User: The target is a putative ribosomal protein L35Ae from Hexamitinae: MNNLFVKGSFVAFKQGMRVNHFGTSLIKINNVATSVEAKYYVGKKVAMVIPKSEKVVYGTITKIHGNNGMVQAKFTSNLSPSFIGNQVRVMLYPQSE

The starting design is a 63-residue minibinder: SKEIQIVIDALIYERNDFIRKVKKSDSEEEIRVKTSVFLRNMRLLFEELIDEIIKELEEELNQ

Folding the sequences together gives this model.
Amino acid sequence: MNNLFVKGSFVAFKQGMRVNHFGTSLIKINNVATSVEAKYYVGKKVAMVIPKSEKVVYGTITKIHGNNGMVQAKFTSNLSPSFIGNQVRVMLYPQSE
Amino acid sequence: SKEIQIVIDALIYERNDFIRKVKKSDSEEEIRVKTSVFLRNMRLLFEELIDEIIKELEEELNQ
């Protein structure tokens, strides 16, 4: 029952200061190659399952990034640089209560 | 069943989200792109719906 999401990956932090505190994460969404496609996903929720702990960190796609289909997302807690490359789930269904 | 209903709710949610996101000011290309993304997402959700229905039928056969 758990495939109500589109796959993506955490590829980098956005360049700038405050990556560890107020940072913005760059997400590459699978099969999304253009900014017009990526714009469709702005506002959708994202989730990352933390390896080993199996805890989930949630976030929201806030805007497109560049012309390559990438997006910016803000997560509710800091992501470790060691999570770069990890799968991100772009949720197609609101997380339920 | 609850699982099937959850997937149906997701389909309705994605359709409503698509309707909200298609603007009258969009060019034909923008509409085609948004529609393509929407249909891709709907296919994923429909596949999940079918999987849940099959699972429920298999459970009914295991008596």

Where does it sit?

Model: Its two helices cover a site formed by the target's N-terminus around Leu4, a helical stretch from Val36 to Tyr41, nearby Lys44, and Leu92 to Pro94. All structures and outcomes here are computed by a structure prediction model, so they are presumably sensible estimates, not measured results.

User: Binder Tyr13, in the first helix, rests against target Pro94. What does Tyr13His do?

Model: The calculation finds essentially no difference, so tyrosine stays. Histidine keeps the contact with target Pro94 and adds Tyr93, suggesting that a smaller ring serves about equally well.

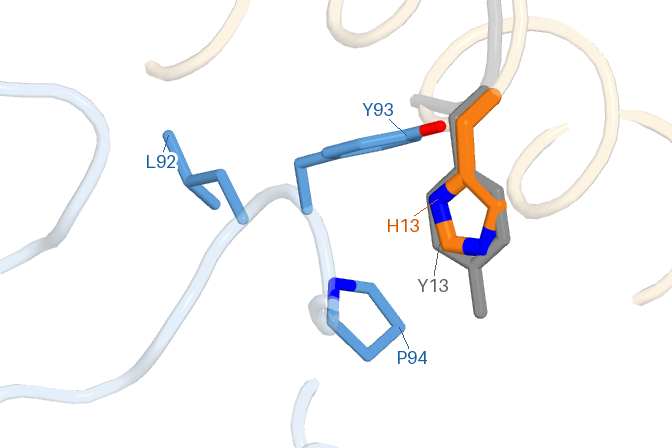
Tyr13His is shown with the old side chain gray, the new one orange, and target Leu92, Tyr93 and Pro94 blue. Each close-up shows one of several predicted models, with close polar atoms joined by dashes; the text goes by what most predictions agree on, which may be fewer bonds.

User: In the second helix, binder Leu44 only grazes target Asn3, Phe5 and Leu92. How about Leu44Thr?

Model: This mutant outperforms the start in silico and becomes the working design. Threonine brushes only target Asn3 and Phe5, and some packing on target Met1 and Asn31 disappears elsewhere. The contacts don't explain the gain, though a small polar residue may suit a position with little to bury.

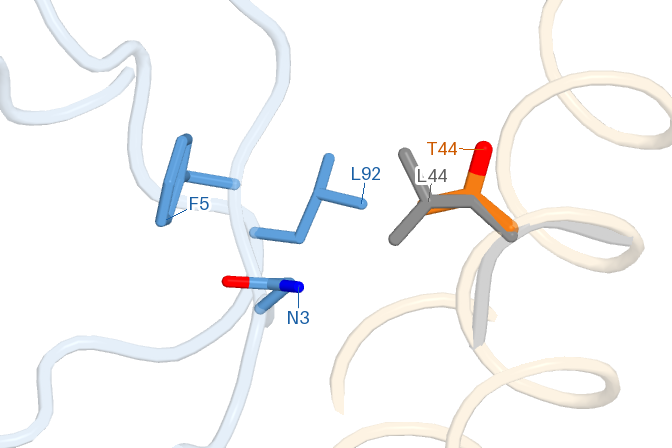
Leu44Thr is shown beside target Asn3, Phe5 and Leu92.

User: Binder Asp17 forms a salt bridge with target Lys44. What happens with Asp17Ser?

Model: The predicted effect is negative. Serine hydrogen-bonds to that lysine, but the charge pairing is gone, as is a salt bridge from binder Glu30 to target Lys39. A neutral hydroxyl is probably a poorer partner for lysine than a carboxylate.

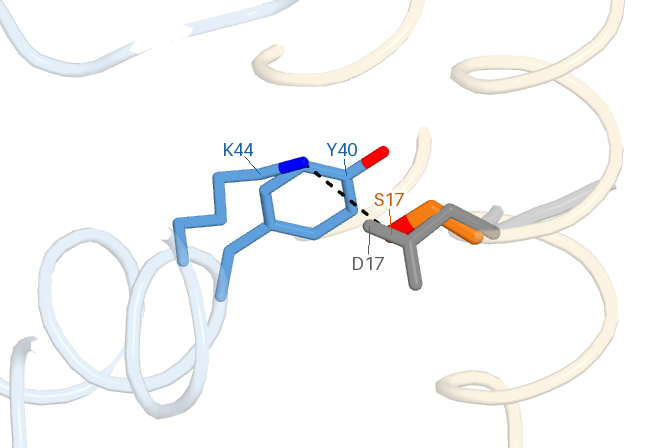
Asp17Ser appears with target Tyr40 and Lys44.

User: Binder Leu45 lies against target Leu4 and Leu92. How does Leu45Gln fare?

Model: It is strongly disfavored by the calculation. Glutamine reaches both leucines, but burying a polar amide against them is likely costly. Elsewhere, binder Glu14 and Glu30 lose their salt bridges.

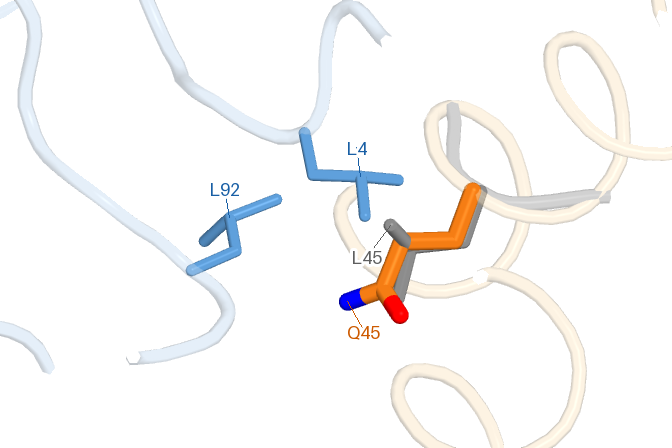
Leu45Gln is drawn with target Leu4 and Leu92.

User: Binder Glu14 packs against and hydrogen-bonds to target Tyr40 and pairs with target Lys44, while binder Lys55 skims target Met1. What about Glu14Val with Lys55Trp?

Model: The pair underperforms the working design in silico. Valine trades the glutamate's interactions for contact with target Leu92, and tryptophan finds no lasting partner. Binder Lys21 also loses its hydrogen bond to the backbone of target Tyr40. The missing polar contacts are a plausible cause, although neither mutation is isolated.

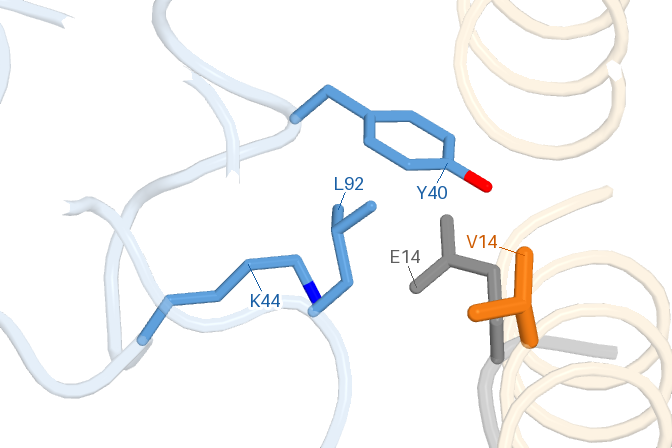
Glu14Val is shown among target Tyr40, Lys44 and Leu92.

User: Binder Val7 touches target Leu4. Binder Lys21 lies on target Tyr40 and bonds to its backbone, close to the like charge of target Lys44. What do Val7Glu and Lys21Leu do together?

Model: Their predicted effect is negative. The new glutamate hardly reaches target Leu4, and leucine stays on target Tyr40 without the hydrogen bond. Binder Glu14 and Arg40 lose salt bridges too. These losses may outweigh any relief from charge repulsion, but the blame can't be divided.

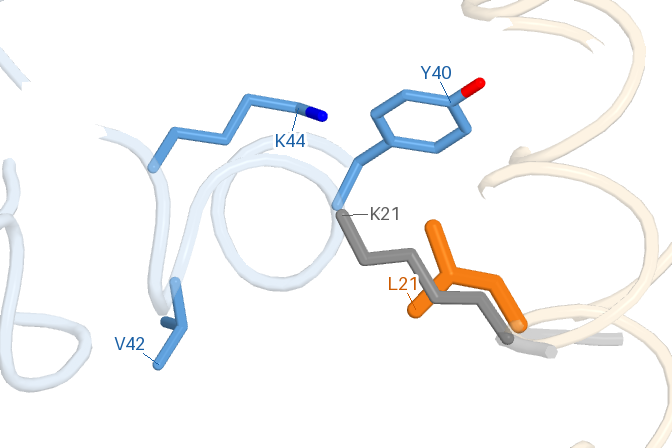
Lys21Leu appears beside target Tyr40, Val42 and Lys44.

User: Binder Ala10 sits against target Leu4 and Tyr93. What comes of Ala10Met?

Model: It underperforms by a wide margin in silico. The model cannot place this mutant reliably on the target, so there are no new contacts to interpret. Methionine may be too large for the space alanine occupies.

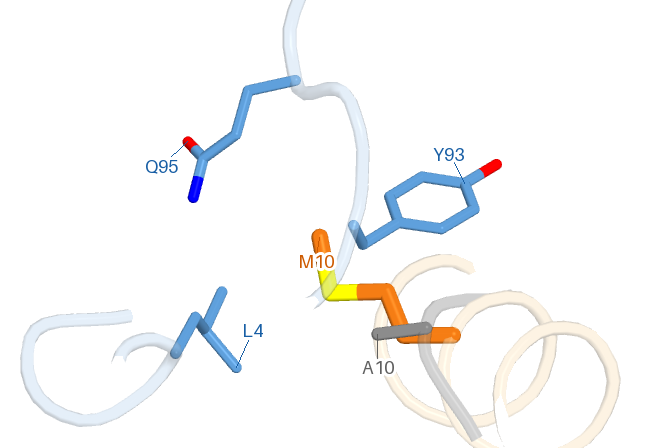
Ala10Met is drawn with target Leu4, Tyr93 and Gln95.

User: Binder Ile12 has no consistent target contact, and binder Lys34 leans on target Tyr40. How do Ile12Glu and Lys34Phe fare?

Model: The calculation favors this mutant, and both mutations join Leu44Thr in the working design. Binder Glu12 stays off the interface, while Phe34 lies against target Lys39 and Tyr40. Binder Phe18 now meets that tyrosine too, and binder Glu30 packs against target Val36 and Lys39. Aromatic packing around the tyrosine is a likely reason, though Ile12Glu could contribute by making the binder's surface more polar.

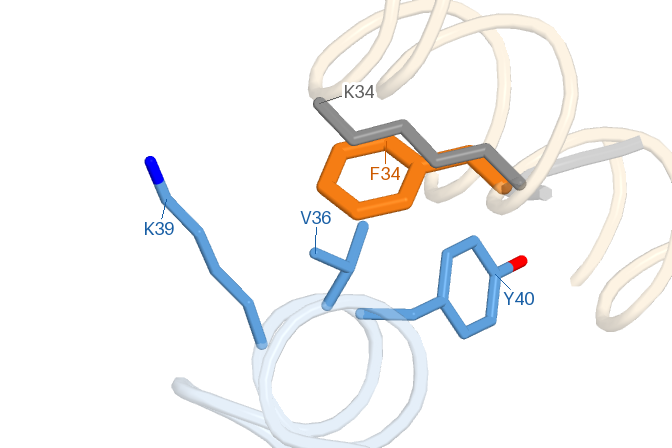
Lys34Phe is shown with target Val36, Lys39 and Tyr40.

User: Binder Leu45 still contacts target Leu4 and Leu92. What about Leu45Phe?

Model: The predicted effect is large and negative. The ring touches the same leucines, while binder Phe18 loses target Tyr40. Its bulk may shift the binder, suggesting that shape matters here as well as hydrophobicity.

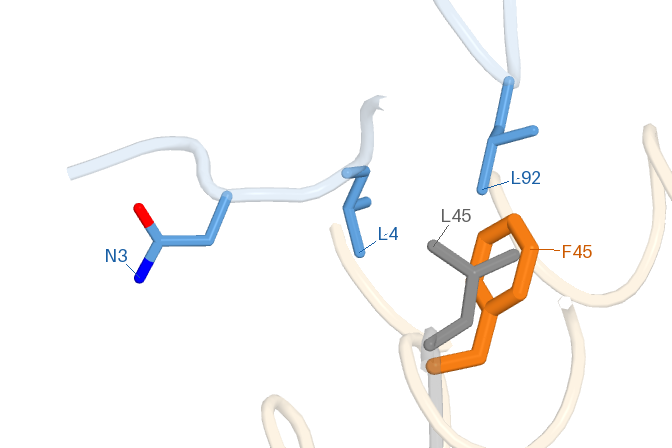
Leu45Phe appears with target Asn3, Leu4 and Leu92.

User: Binder Ile6 touches target Met1 and Tyr93, and binder Glu14 links target Tyr40 and Lys44. What happens with Ile6Leu plus Glu14Lys?

Model: This mutant is heavily disfavored by the calculation. Leucine keeps the isoleucine's partners and adds target Leu4. Lysine reaches target Leu92, but gives up the glutamate's interactions and brings a positive charge near target Lys44. The charge reversal is the likelier cause, although the two mutations aren't separated.

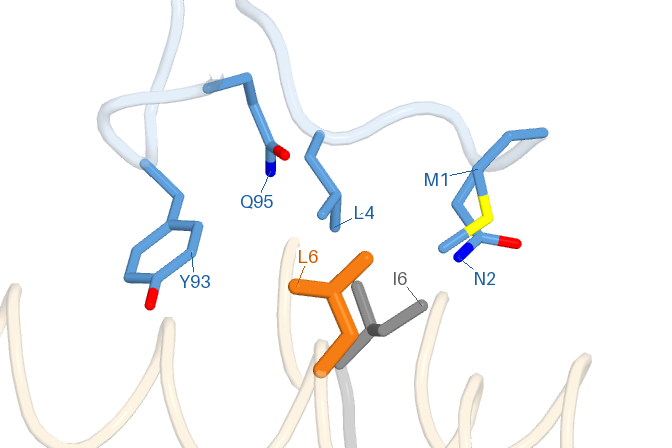
Ile6Leu is drawn with target residues including Met1, Leu4 and Tyr93.

User: Binder Phe38 has only a glancing contact with target Tyr40. What if Phe38Tyr accompanies Leu45Phe, which replaces the leucine lying on target Leu4 and Leu92?

Model: The combination greatly underperforms in silico. Binder Tyr38 remains marginal, and Phe45 now meets target Asn3 and Leu4 instead of both leucines. Leu45Phe alone already carries a large predicted penalty, so it could account for this one.

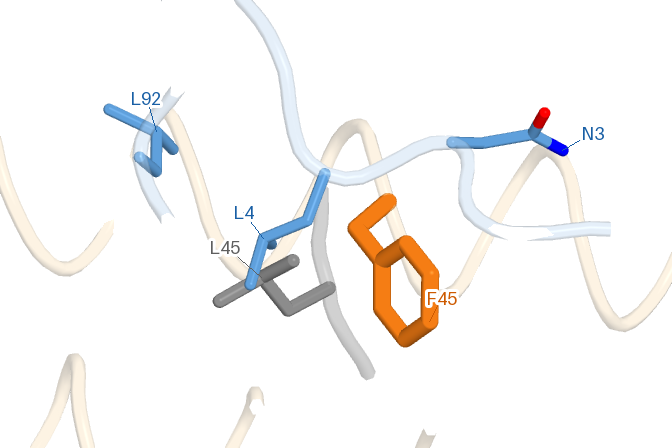
Leu45Phe in the double mutant is shown near target Asn3, Leu4 and Leu92.

User: In the working design, binder Ala10 contacts target Tyr93, and binder Asp17 pairs with target Lys44. How about Ala10Met with Asp17Glu?

Model: Together they have a strongly negative predicted effect. Methionine touches target Leu4 and Tyr93, but binder Val7 loses that leucine, which fits crowding. Binder Glu17 has no stable partner despite keeping the charge. Since Ala10Met alone fares so poorly in the earlier working design, the cost of the longer acid is unclear.

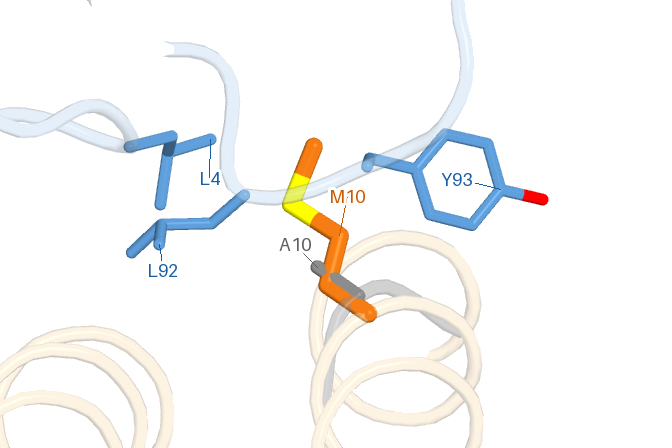
Ala10Met appears among target Leu4, Leu92 and Tyr93.

User: Binder Tyr13 still rests on target Pro94. What does Tyr13Met do?

Model: The predicted effect is about neutral, and the working design is unchanged. Methionine contacts target Tyr93 and Pro94, as histidine does, and binder Val7 picks up target Met1. The position appears not to need a ring.

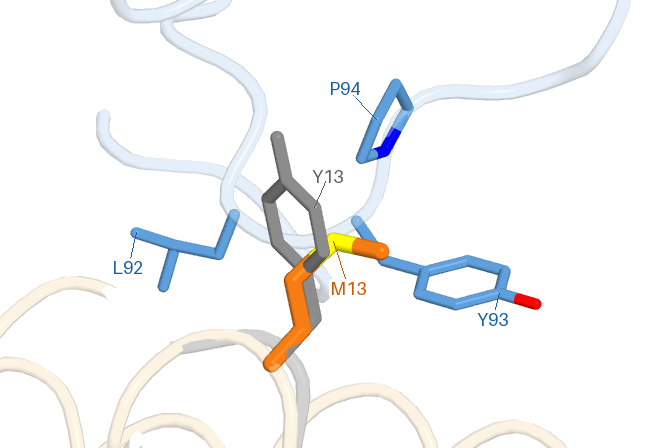
Tyr13Met is shown beside target Leu92, Tyr93 and Pro94.

User: Binder Ile6 meets target Met1 and Tyr93, and binder Ala10 shares that tyrosine. What about Ile6Val with Ala10Leu?

Model: The calculation sharply disfavors the pair. Valine retains only target Met1, while leucine touches target Leu4 and Tyr93. As with methionine, extra bulk at binder position 10 may prevent a close fit, though the shortened residue 6 could also matter.

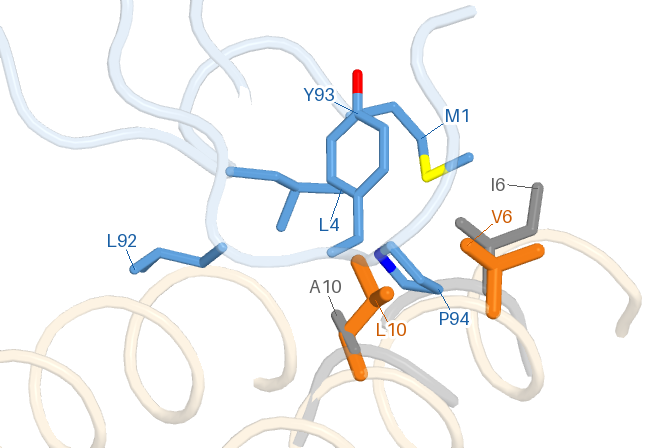
Ala10Leu and Ile6Val are drawn with target Met1, Leu4, Leu92, Tyr93 and Pro94.

User: Binder Phe18 and Phe34 both contact target Tyr40, and the latter also meets target Lys39. How do Phe18Met and Phe34Trp fare?

Model: They come out roughly level with the working design in silico and aren't kept. Both retain their partners, and tryptophan adds packing and a backbone hydrogen bond at target Val36, while binder Glu30 loses packing on target Lys39. Other large hydrophobic residues can apparently cover this patch, unless opposing effects cancel.

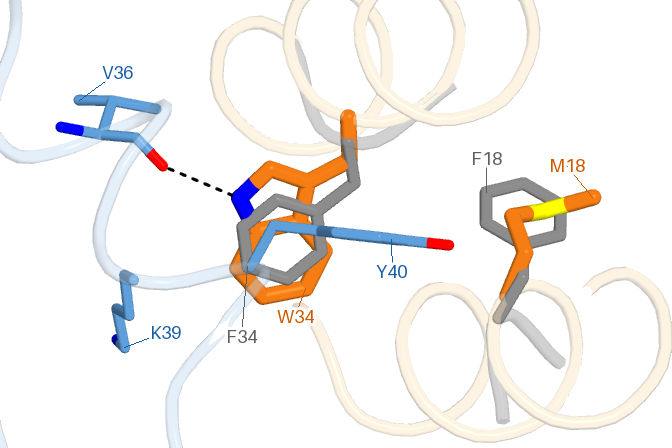
Phe34Trp and Phe18Met appear with target Val36, Lys39 and Tyr40.

User: Binder Glu14 engages target Tyr40 and Lys44, and binder Leu45 sits on target Leu4 and Leu92. What comes of Glu14Ala with Leu45Ile?

Model: This mutant underperforms in silico. Isoleucine keeps both leucine contacts, but alanine makes no persistent contact, and target Tyr40 also loses packing from binder Phe18 and its hydrogen bond from binder Lys21. Removing the glutamate may explain this, although isoleucine's different branching could contribute.

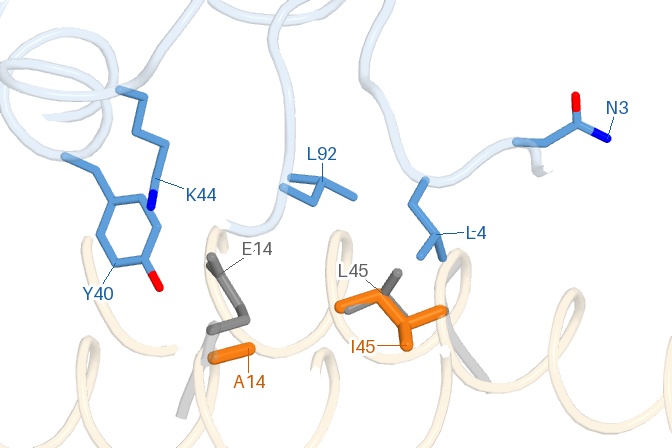
Leu45Ile and Glu14Ala are shown with target Asn3, Leu4, Tyr40, Lys44 and Leu92.

User: Which design is best overall?

Model: The one carrying Ile12Glu, Lys34Phe and Leu44Thr, which far outperforms the start in silico and has a confidently predicted interface. Its sequence is: SKEIQIVIDALEYERNDFIRKVKKSDSEEEIRVFTSVFLRNMRTLFEELIDEIIKELEEELNQ

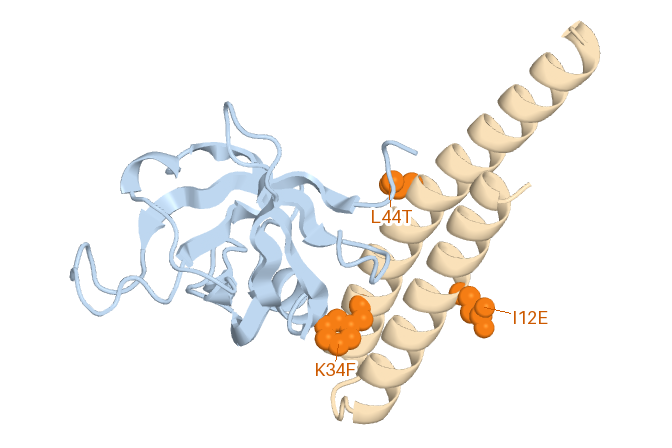
The final complex is shown with the target pale blue, the binder pale orange, and side chains that differ from the start as orange spheres.

User: What does this target want from a binder?

Model: The predictions favor large hydrophobic side chains at binder positions 18 and 34 around target Tyr40, alongside binder Glu14 and Asp17 paired with target Lys44. Binder Glu14 and Lys21 also hydrogen-bond to that tyrosine. Binder Val33, Val37, Arg40 and Asn41 line the target's helical stretch in the model, though no mutant tests them.

At the hydrophobic patch of target Leu4, Leu92 and Tyr93, the calculation prefers a small alanine at binder position 10 and leucine at 45, with threonine over leucine at peripheral position 44. Binder position 13 accepts tyrosine, histidine or methionine.

The predictions argue against bulk at binder position 10, glutamine or phenylalanine at 45, and losing the salt bridge at 17. Replacing binder Glu14 also looks unfavorable, especially with a positive charge, although that evidence comes only from double mutants.